A tyrosine sat on a loop of our target, beside a helical patch of methionine, valine and alanine. The target was a tail assembly chaperone from Kairosalinivirus, and facing it was an 85-residue, three-helix minibinder. Every structure and effect on binding here came from prediction, so take them as plausible guesses rather than measurements.

The target: MADYEIQGYEFNLVPRTKANIDSVQSIIEDNEEKRRKMIQFVQDLAEDKDDPTDLDTDEAEAKAKEELGYAEVMNQWELRRAIFKEALSGPTDQLDMEQVTWDQLEEVRTDFLPPSMRYLDVLDAS

The starting binder: SEDEDEKARFRQILALFFLEVAQEMVEGSEDVDEESKREFERLKDQVEEAEREQADAETIKALVRELKAFIRRLKAYLEAVKRAR

Predicted structure:
């Protein structure tokens, strides 16, 4: 029996081997490192101001796009979609990902990363 | 679009940065009134919801503006209280 049926396709969780857990965890950790670098970038720009609210946000956006390529930081949906694709065995490339719901993404994430192994709960407290 | 998504990603980082500035102000002073603490909690909830619900770039920009306004108002208030001592 398949673990999931989504859009007419069948999927199973990949085995929770160390390698597969590490692969999923690396997606989370790599994205968190990129987010931390972006926050540090903003902090560095703000250090030149007497008041951090003097930071011109449009200027900061332009500098970040030019210097860091901020398109590479995944938002919460993109992060969960990346985890979903890595944690599932099956034809994920056949799915219309825009139709995969938040609840479906969360079900796979929580099924694959049980609470005792989740770095995500600590990192995704926001 | 791709450009809209990129703007939203960075604006979310700006929102998180200003939320941290606000948090340090609220936690760093005994003089912060309860109304300001409630406003901070409301803004924090909105920043967290914006990330979870994939808010568009314009929504996040408005939130960044609200955060900056809150920081400015709280700073002015705390400076006034400090002068009155």
């Amino acid at each position: 029996m398949a673990d999931y049926e989504i859009q007419g396709y069948e999927f199973n969780l990949v085995p929770r081997t160390k390698a597969n857990i590490d692969s999923v965890q690396s997606i989370i950790e790599d994205n968190e490192e990129k987010r931390r670098k972006m926050i540090q970038f903003v902090q560095d720009l703000a250090e030149d101001k007497d008041d951090p609210t003097d930071l011109d946000t449009d200027e900061a956006e332009a500098k970040a796009k030019e210097e860091l390529g901020y398109a590479e930081v995944m938002n919460q949906w993109e992060l969960r979609r990346a985890i979903f694709k890595e944690a599932l065995s099956g034809p994920t490339d056949q799915l219309d990902m825009e139709q995969v719901t938040w609840d479906q993404l969360e079900e796979v994430r929580t099924d694959f990363l049980p609470p005792s192994m989740r770095y995500l709960d600590v990192l995704d407290a926001s | 679009s791709e450009d809209e998504d990129e703007k939203a990603r960075f604006r979310q980082i700006l929102a998180l940065f200003f939320l941290e500035v606000a948090q340090e102000m609220v936690e760093g002073s005994e003089d912060v009134d309860e109304e300001s603490k409630r406003e901070f909690e409301r803004l924090k909830d909105q920043v967290e919801e914006a990330e979870r619900e994939q808010a568009d770039a314009e929504t996040i920009k408005a939130l960044v503006r609200e955060l900056k306004a809150f920081i400015r108002r709280l700073k002015a208030y705390l400076e006034a209280v400090k002068r009155a001592r």

That tyrosine was the target's Y70, and the binder's F10 lay against it. Each candidate made a few swaps in the working design, the best binder so far.

## Candidate 1

We begin with K7→R, R9→Q and L16→G, all in helix 1. Predicted binding was essentially unaffected. Q9 gave up a hydrogen bond to target A71 and a salt bridge to E78, resting instead on V73 and N75. Positions 7 and 16 hardly touched the target before or after. The starting binder remained the working design.

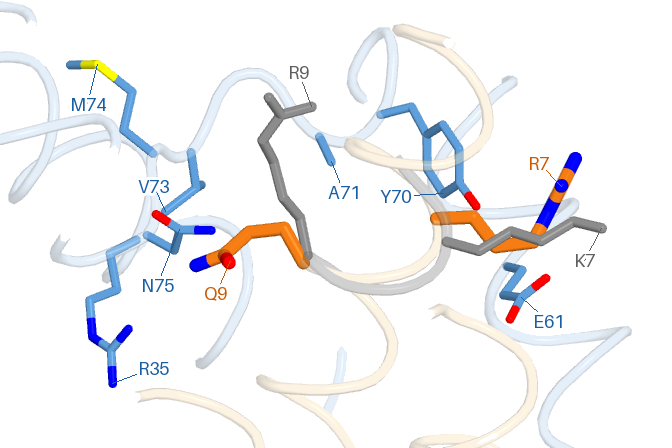
R9→Q and K7→R near target E61, Y70, V73 and N75, with old side chains gray, new ones orange and target residues blue. These views use one predicted model apiece and draw its polar contacts as dashes; the text goes by what most predictions agree on, which may be fewer bonds.

## Candidate 2

With F10→Y and F18→N in helix 1 and E51→Y in helix 2, modelled binding came out far weaker. F10 had nestled among target M38, V42, A60, E61, A64 and Y70. Tyrosine lost V42, A60 and Y70, perhaps because its hydroxyl suited that greasy pocket poorly. N18 only grazed target T53, and Y51 gave up the salt bridge to R35. Any of the three could have contributed, and none was kept.

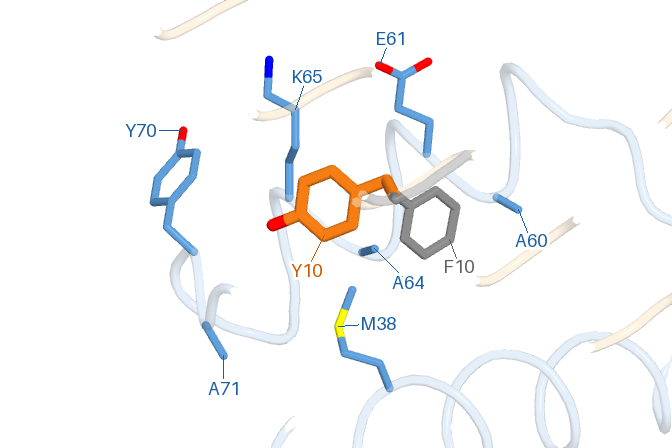
F10→Y among target M38, A60, E61, A64 and Y70.

## Candidate 3

In the variant with E48→Q in helix 2 and K75→R in helix 3, the predicted bond was about as strong as before. Position 48 still found no steady partner, and R75 preserved the positive charge that paired with target D51. The working design stood.

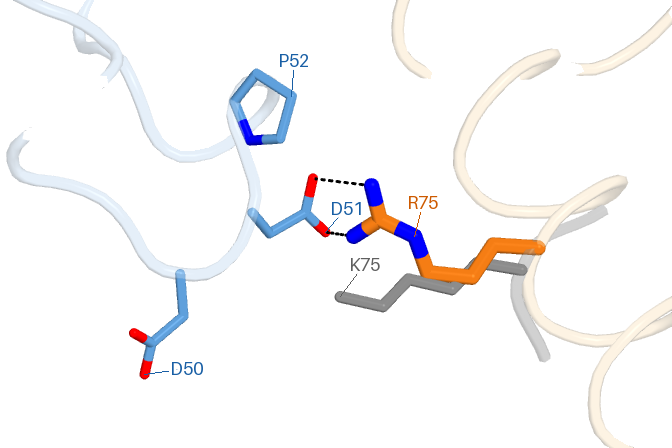
K75→R beside target D51.

## Candidate 4

Next we examined R11→Q in helix 1 with E48→K. Computed binding was enhanced. Q11 replaced a salt bridge to target E61 with a hydrogen bond. K48 lay against target L123 and paired with D124, plausibly because a positive charge suited that acidic stretch. The swaps' shares could not be separated, and both entered the working design.

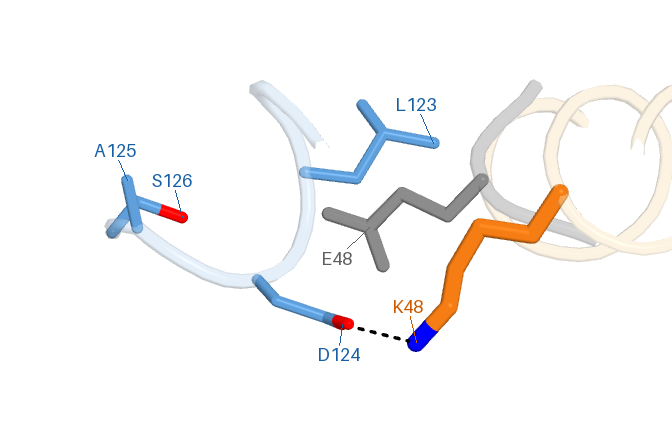
E48→K near target L123 and D124.

## Candidate 5

With R9→Q and, in helix 2, E53→H, predicted binding came out about equal to the working design's. Q9 again lost target E78, and its backbone partner shifted from V73 to M74. H53, like the glutamate, merely brushed target W77. Neither swap was retained.

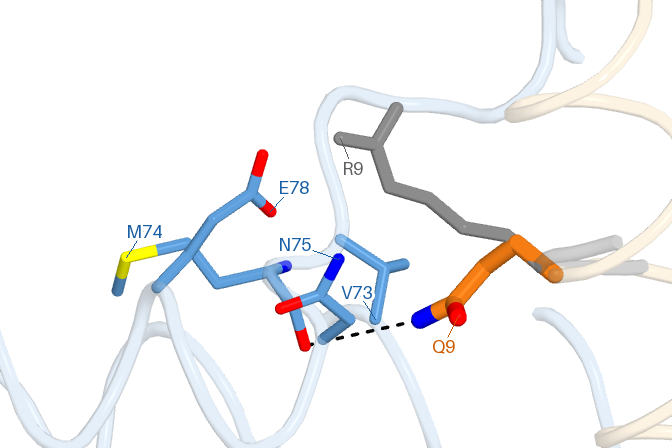
R9→Q near target V73, M74 and E78.

## Candidate 6

In the variant with Q54→N, in the loop after helix 2, and R72→H in helix 3, modelled binding was about as strong. N54 stayed on target W77 and added a hydrogen bond to N75. H72 lost its hydrogen bonds to target T53, and the binder's K68 lost its own to T53 and L55. Gains and losses may have cancelled, and the working design stayed put.

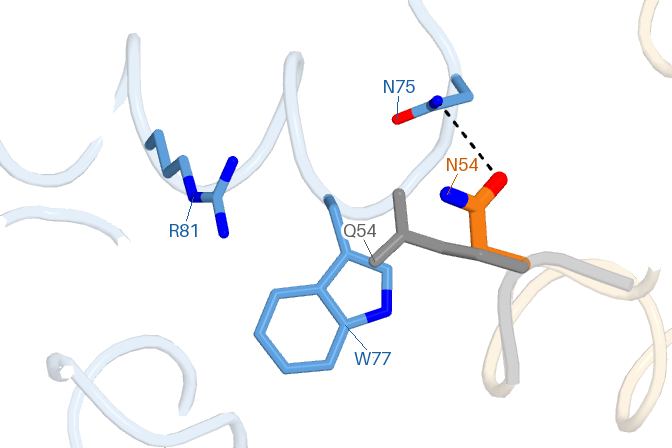
Q54→N beside target N75 and W77.

## Candidate 7

Here we examined K7→R and Q12→R in helix 1. Predicted binding was enhanced. R7 formed a salt bridge with target E61, while R12 came within glancing reach of Q76, D121 and L123. Elsewhere, the binder's E20 paired with target R36. Extra positive charge probably suited this acidic surface, though K7→R had brought no gain in the first candidate's company. Both swaps were carried forward.

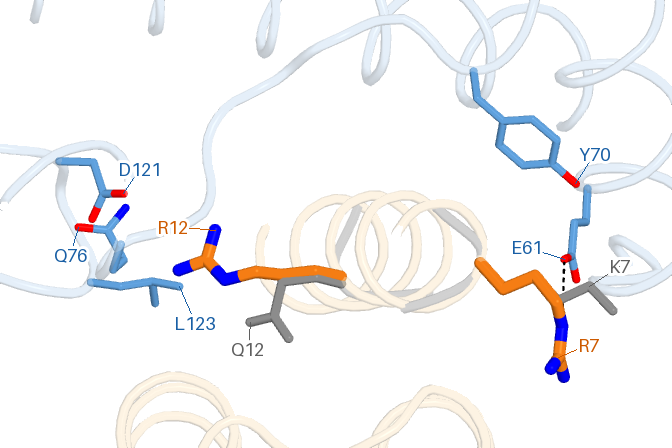
K7→R and Q12→R near target E61, Q76, D121 and L123.

## Candidate 8

With R9→K, L16→I and F17→Y, all in helix 1, computed binding came out about level. K9 kept both the hydrogen bond to target V73 and the salt bridge to E78. I16 moved from target L123 to I39, and Y17 covered V42, Q43, A46 and P52 just as phenylalanine had. The working design was unchanged.

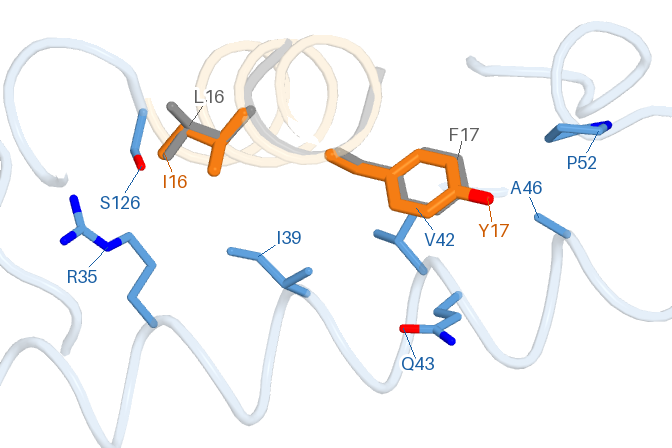
F17→Y and L16→I near target I39, V42, Q43, A46 and P52.

## Candidate 9

In the variant with F17→Y and, in helix 3, I71→Q, the predicted bond was about as strong as the working design's. Y17 slipped off target P52 but held its other three partners, and Q71 leaned on T53 as isoleucine had. Neither was adopted.

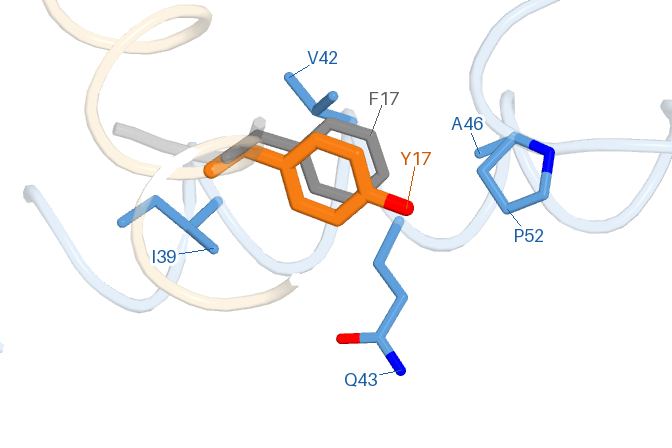
F17→Y against target V42, Q43 and A46, near P52.

## Candidate 10

Then we examined V21→L in helix 1, D45→E in helix 2 and I71→Q. Modelled binding was diminished. The larger L21 settled onto target P52 while the binder's F17 lost it, suggesting that leucine crowded the ring aside. Position 45 still had no steady partner, and Q71 remained on target T53. The candidate was dropped.

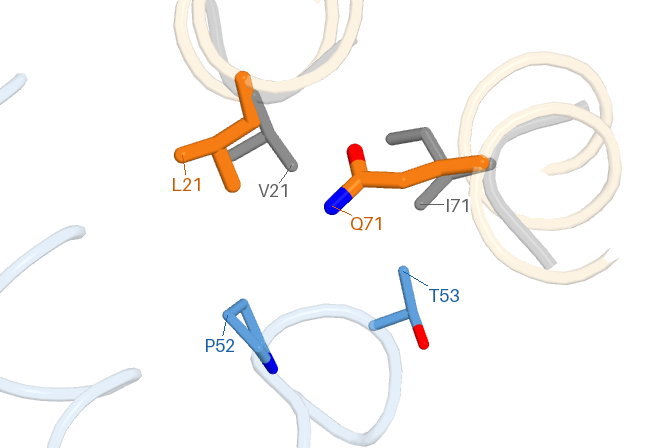
I71→Q and V21→L near target P52 and T53.

## Candidate 11

With F10→V and R12→L in helix 1, predicted binding came out weaker. Valine still touched target E61, A64 and Y70, but seemed too short to reach M38, V42 and A60. L12 lost arginine's light contacts, along with its charge. The working design held.

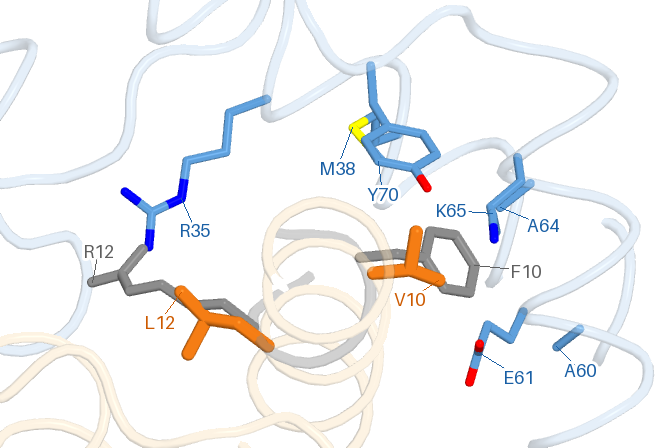
F10→V and R12→L near target R35, M38, A60, A64 and Y70.

## Candidate 12

In the variant with E6→L and L19→R in helix 1 and R52→Q in helix 2, the computed bond was weaker. L6 left target Y70, and R19 traded nonpolar contact with L123 for a hydrogen bond to the S126 backbone. Q52 kept its backbone bond to target W77 but lost W102 and the salt bridge to D103. The blame could not be divided, and nothing was kept.

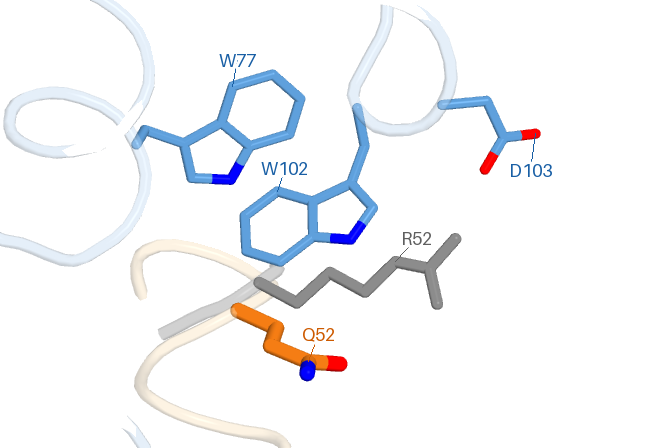
R52→Q near target W77, W102 and D103.

## Candidate 13

Here we examined R9→K and F17→Y together with K37→V in helix 2. Predicted binding was enhanced. K9 held target V73 and E78, Y17 held the same four partners as phenylalanine, and position 37 made no steady contact either way. The contacts did not explain the gain, and the first two swaps had made no clear difference alongside L16→I. All three joined the working design.

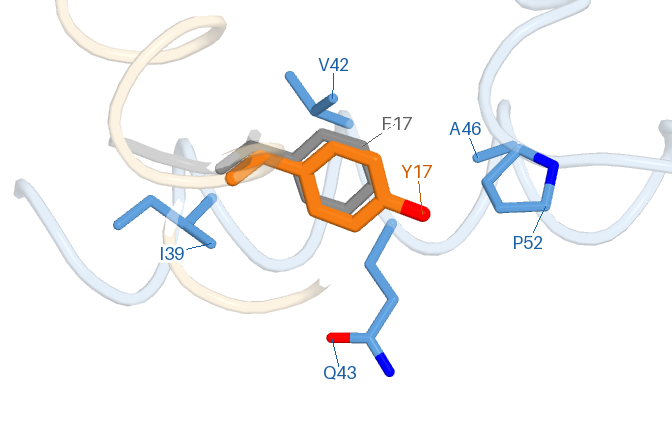
F17→Y over target V42, Q43, A46 and P52.

## Candidate 14

With Y17→E and F18→Y in helix 1, modelled binding came out far weaker. Glutamate replaced the ring's broad contact with just a hydrogen bond to target Q43, probably a poor trade on a largely nonpolar patch. Y18 bonded to the backbone of target P52 but lost L55. Both swaps were set aside.

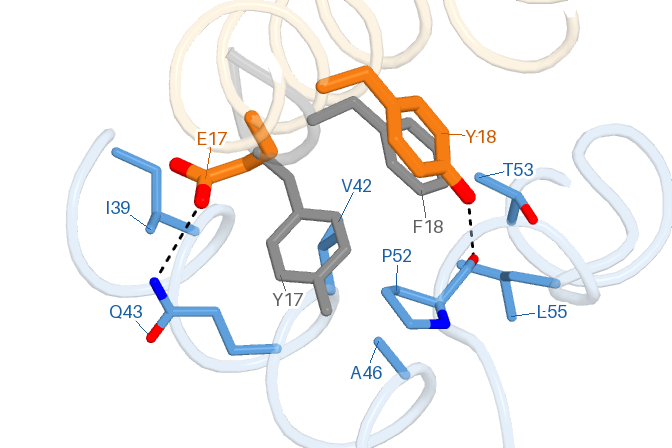
Y17→E and F18→Y near target V42, Q43, P52, T53 and L55.

## Candidate 15

In the variant with F10→H, L16→Y and F18→Y, all in helix 1, the predicted bond was weaker. The more polar H10 kept only target E61 from the pocket. Y16 held target R35 and L123 but lost I39 and V122, and Y18 again left L55. Lost nonpolar contact seemed the common thread, and the working design stayed.

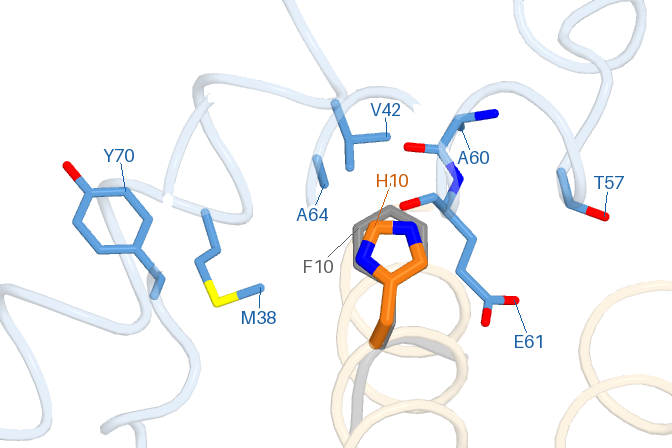
F10→H near target M38, V42, E61, A64 and Y70.

## Candidate 16

Here we examined R52→Y in helix 2 and Q54→L in the following loop. Computed binding was diminished. Y52 kept the backbone bond to target W77 and the contact with W102, and L54 stayed on W77, so the direct contacts explained little. Losing positive charge near target D103 may have mattered. Neither swap was kept.

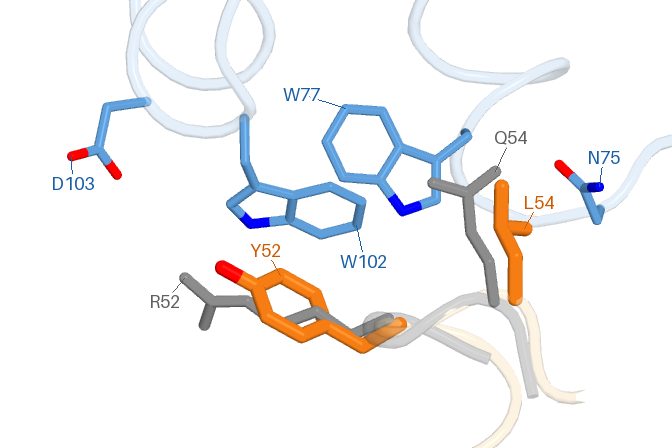
R52→Y and Q54→L near target W77, W102 and D103.

## The overall best

The best design was candidate 13, carrying K7→R, R9→K, R11→Q, Q12→R, F17→Y, K37→V and E48→K. Its predicted binding was far stronger than the starting binder's, and its interface was modelled with confidence.

Its sequence: SEDEDERAKFQRILALYFLEVAQEMVEGSEDVDEESVREFERLKDQVKEAEREQADAETIKALVRELKAFIRRLKAYLEAVKRAR

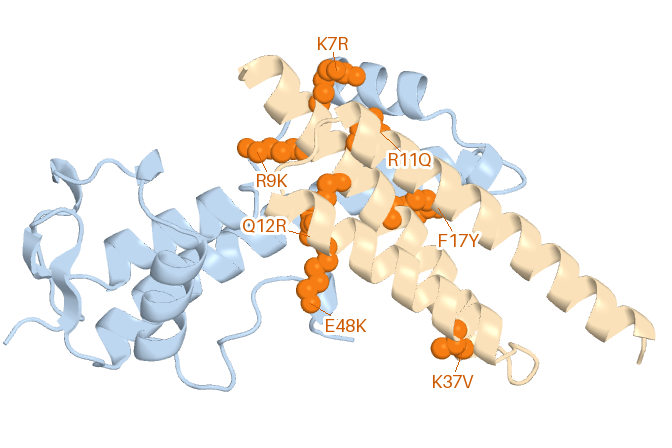
The whole final complex, with the target pale blue, the binder pale orange and side chains that differ from the start as orange spheres.

So what did this target want? Swaps always came in groups, so each lesson is an inference. The predictions favored a nonpolar face on the binder's helix 1: phenylalanine at 10 in the pocket beside target M38 and Y70, phenylalanine or tyrosine at 17 over V42 and P52, and phenylalanine at 18 on T53 and L55. The binder's I13, L14, L16 and L19 completed that face.

Around it, they favored positive charges facing the target's acids: R7 with E61, K9 with E78, R12 with D121, K48 with D124, K61 with D58, and lysine or arginine at 75 with D51. Glutamine served at binder position 11, and arginine was preferred at 52, against target W102.

They counselled against smaller or more polar side chains at binder positions 10 and 18, an acid at 17, extra bulk at 21, and replacing the arginine at 52.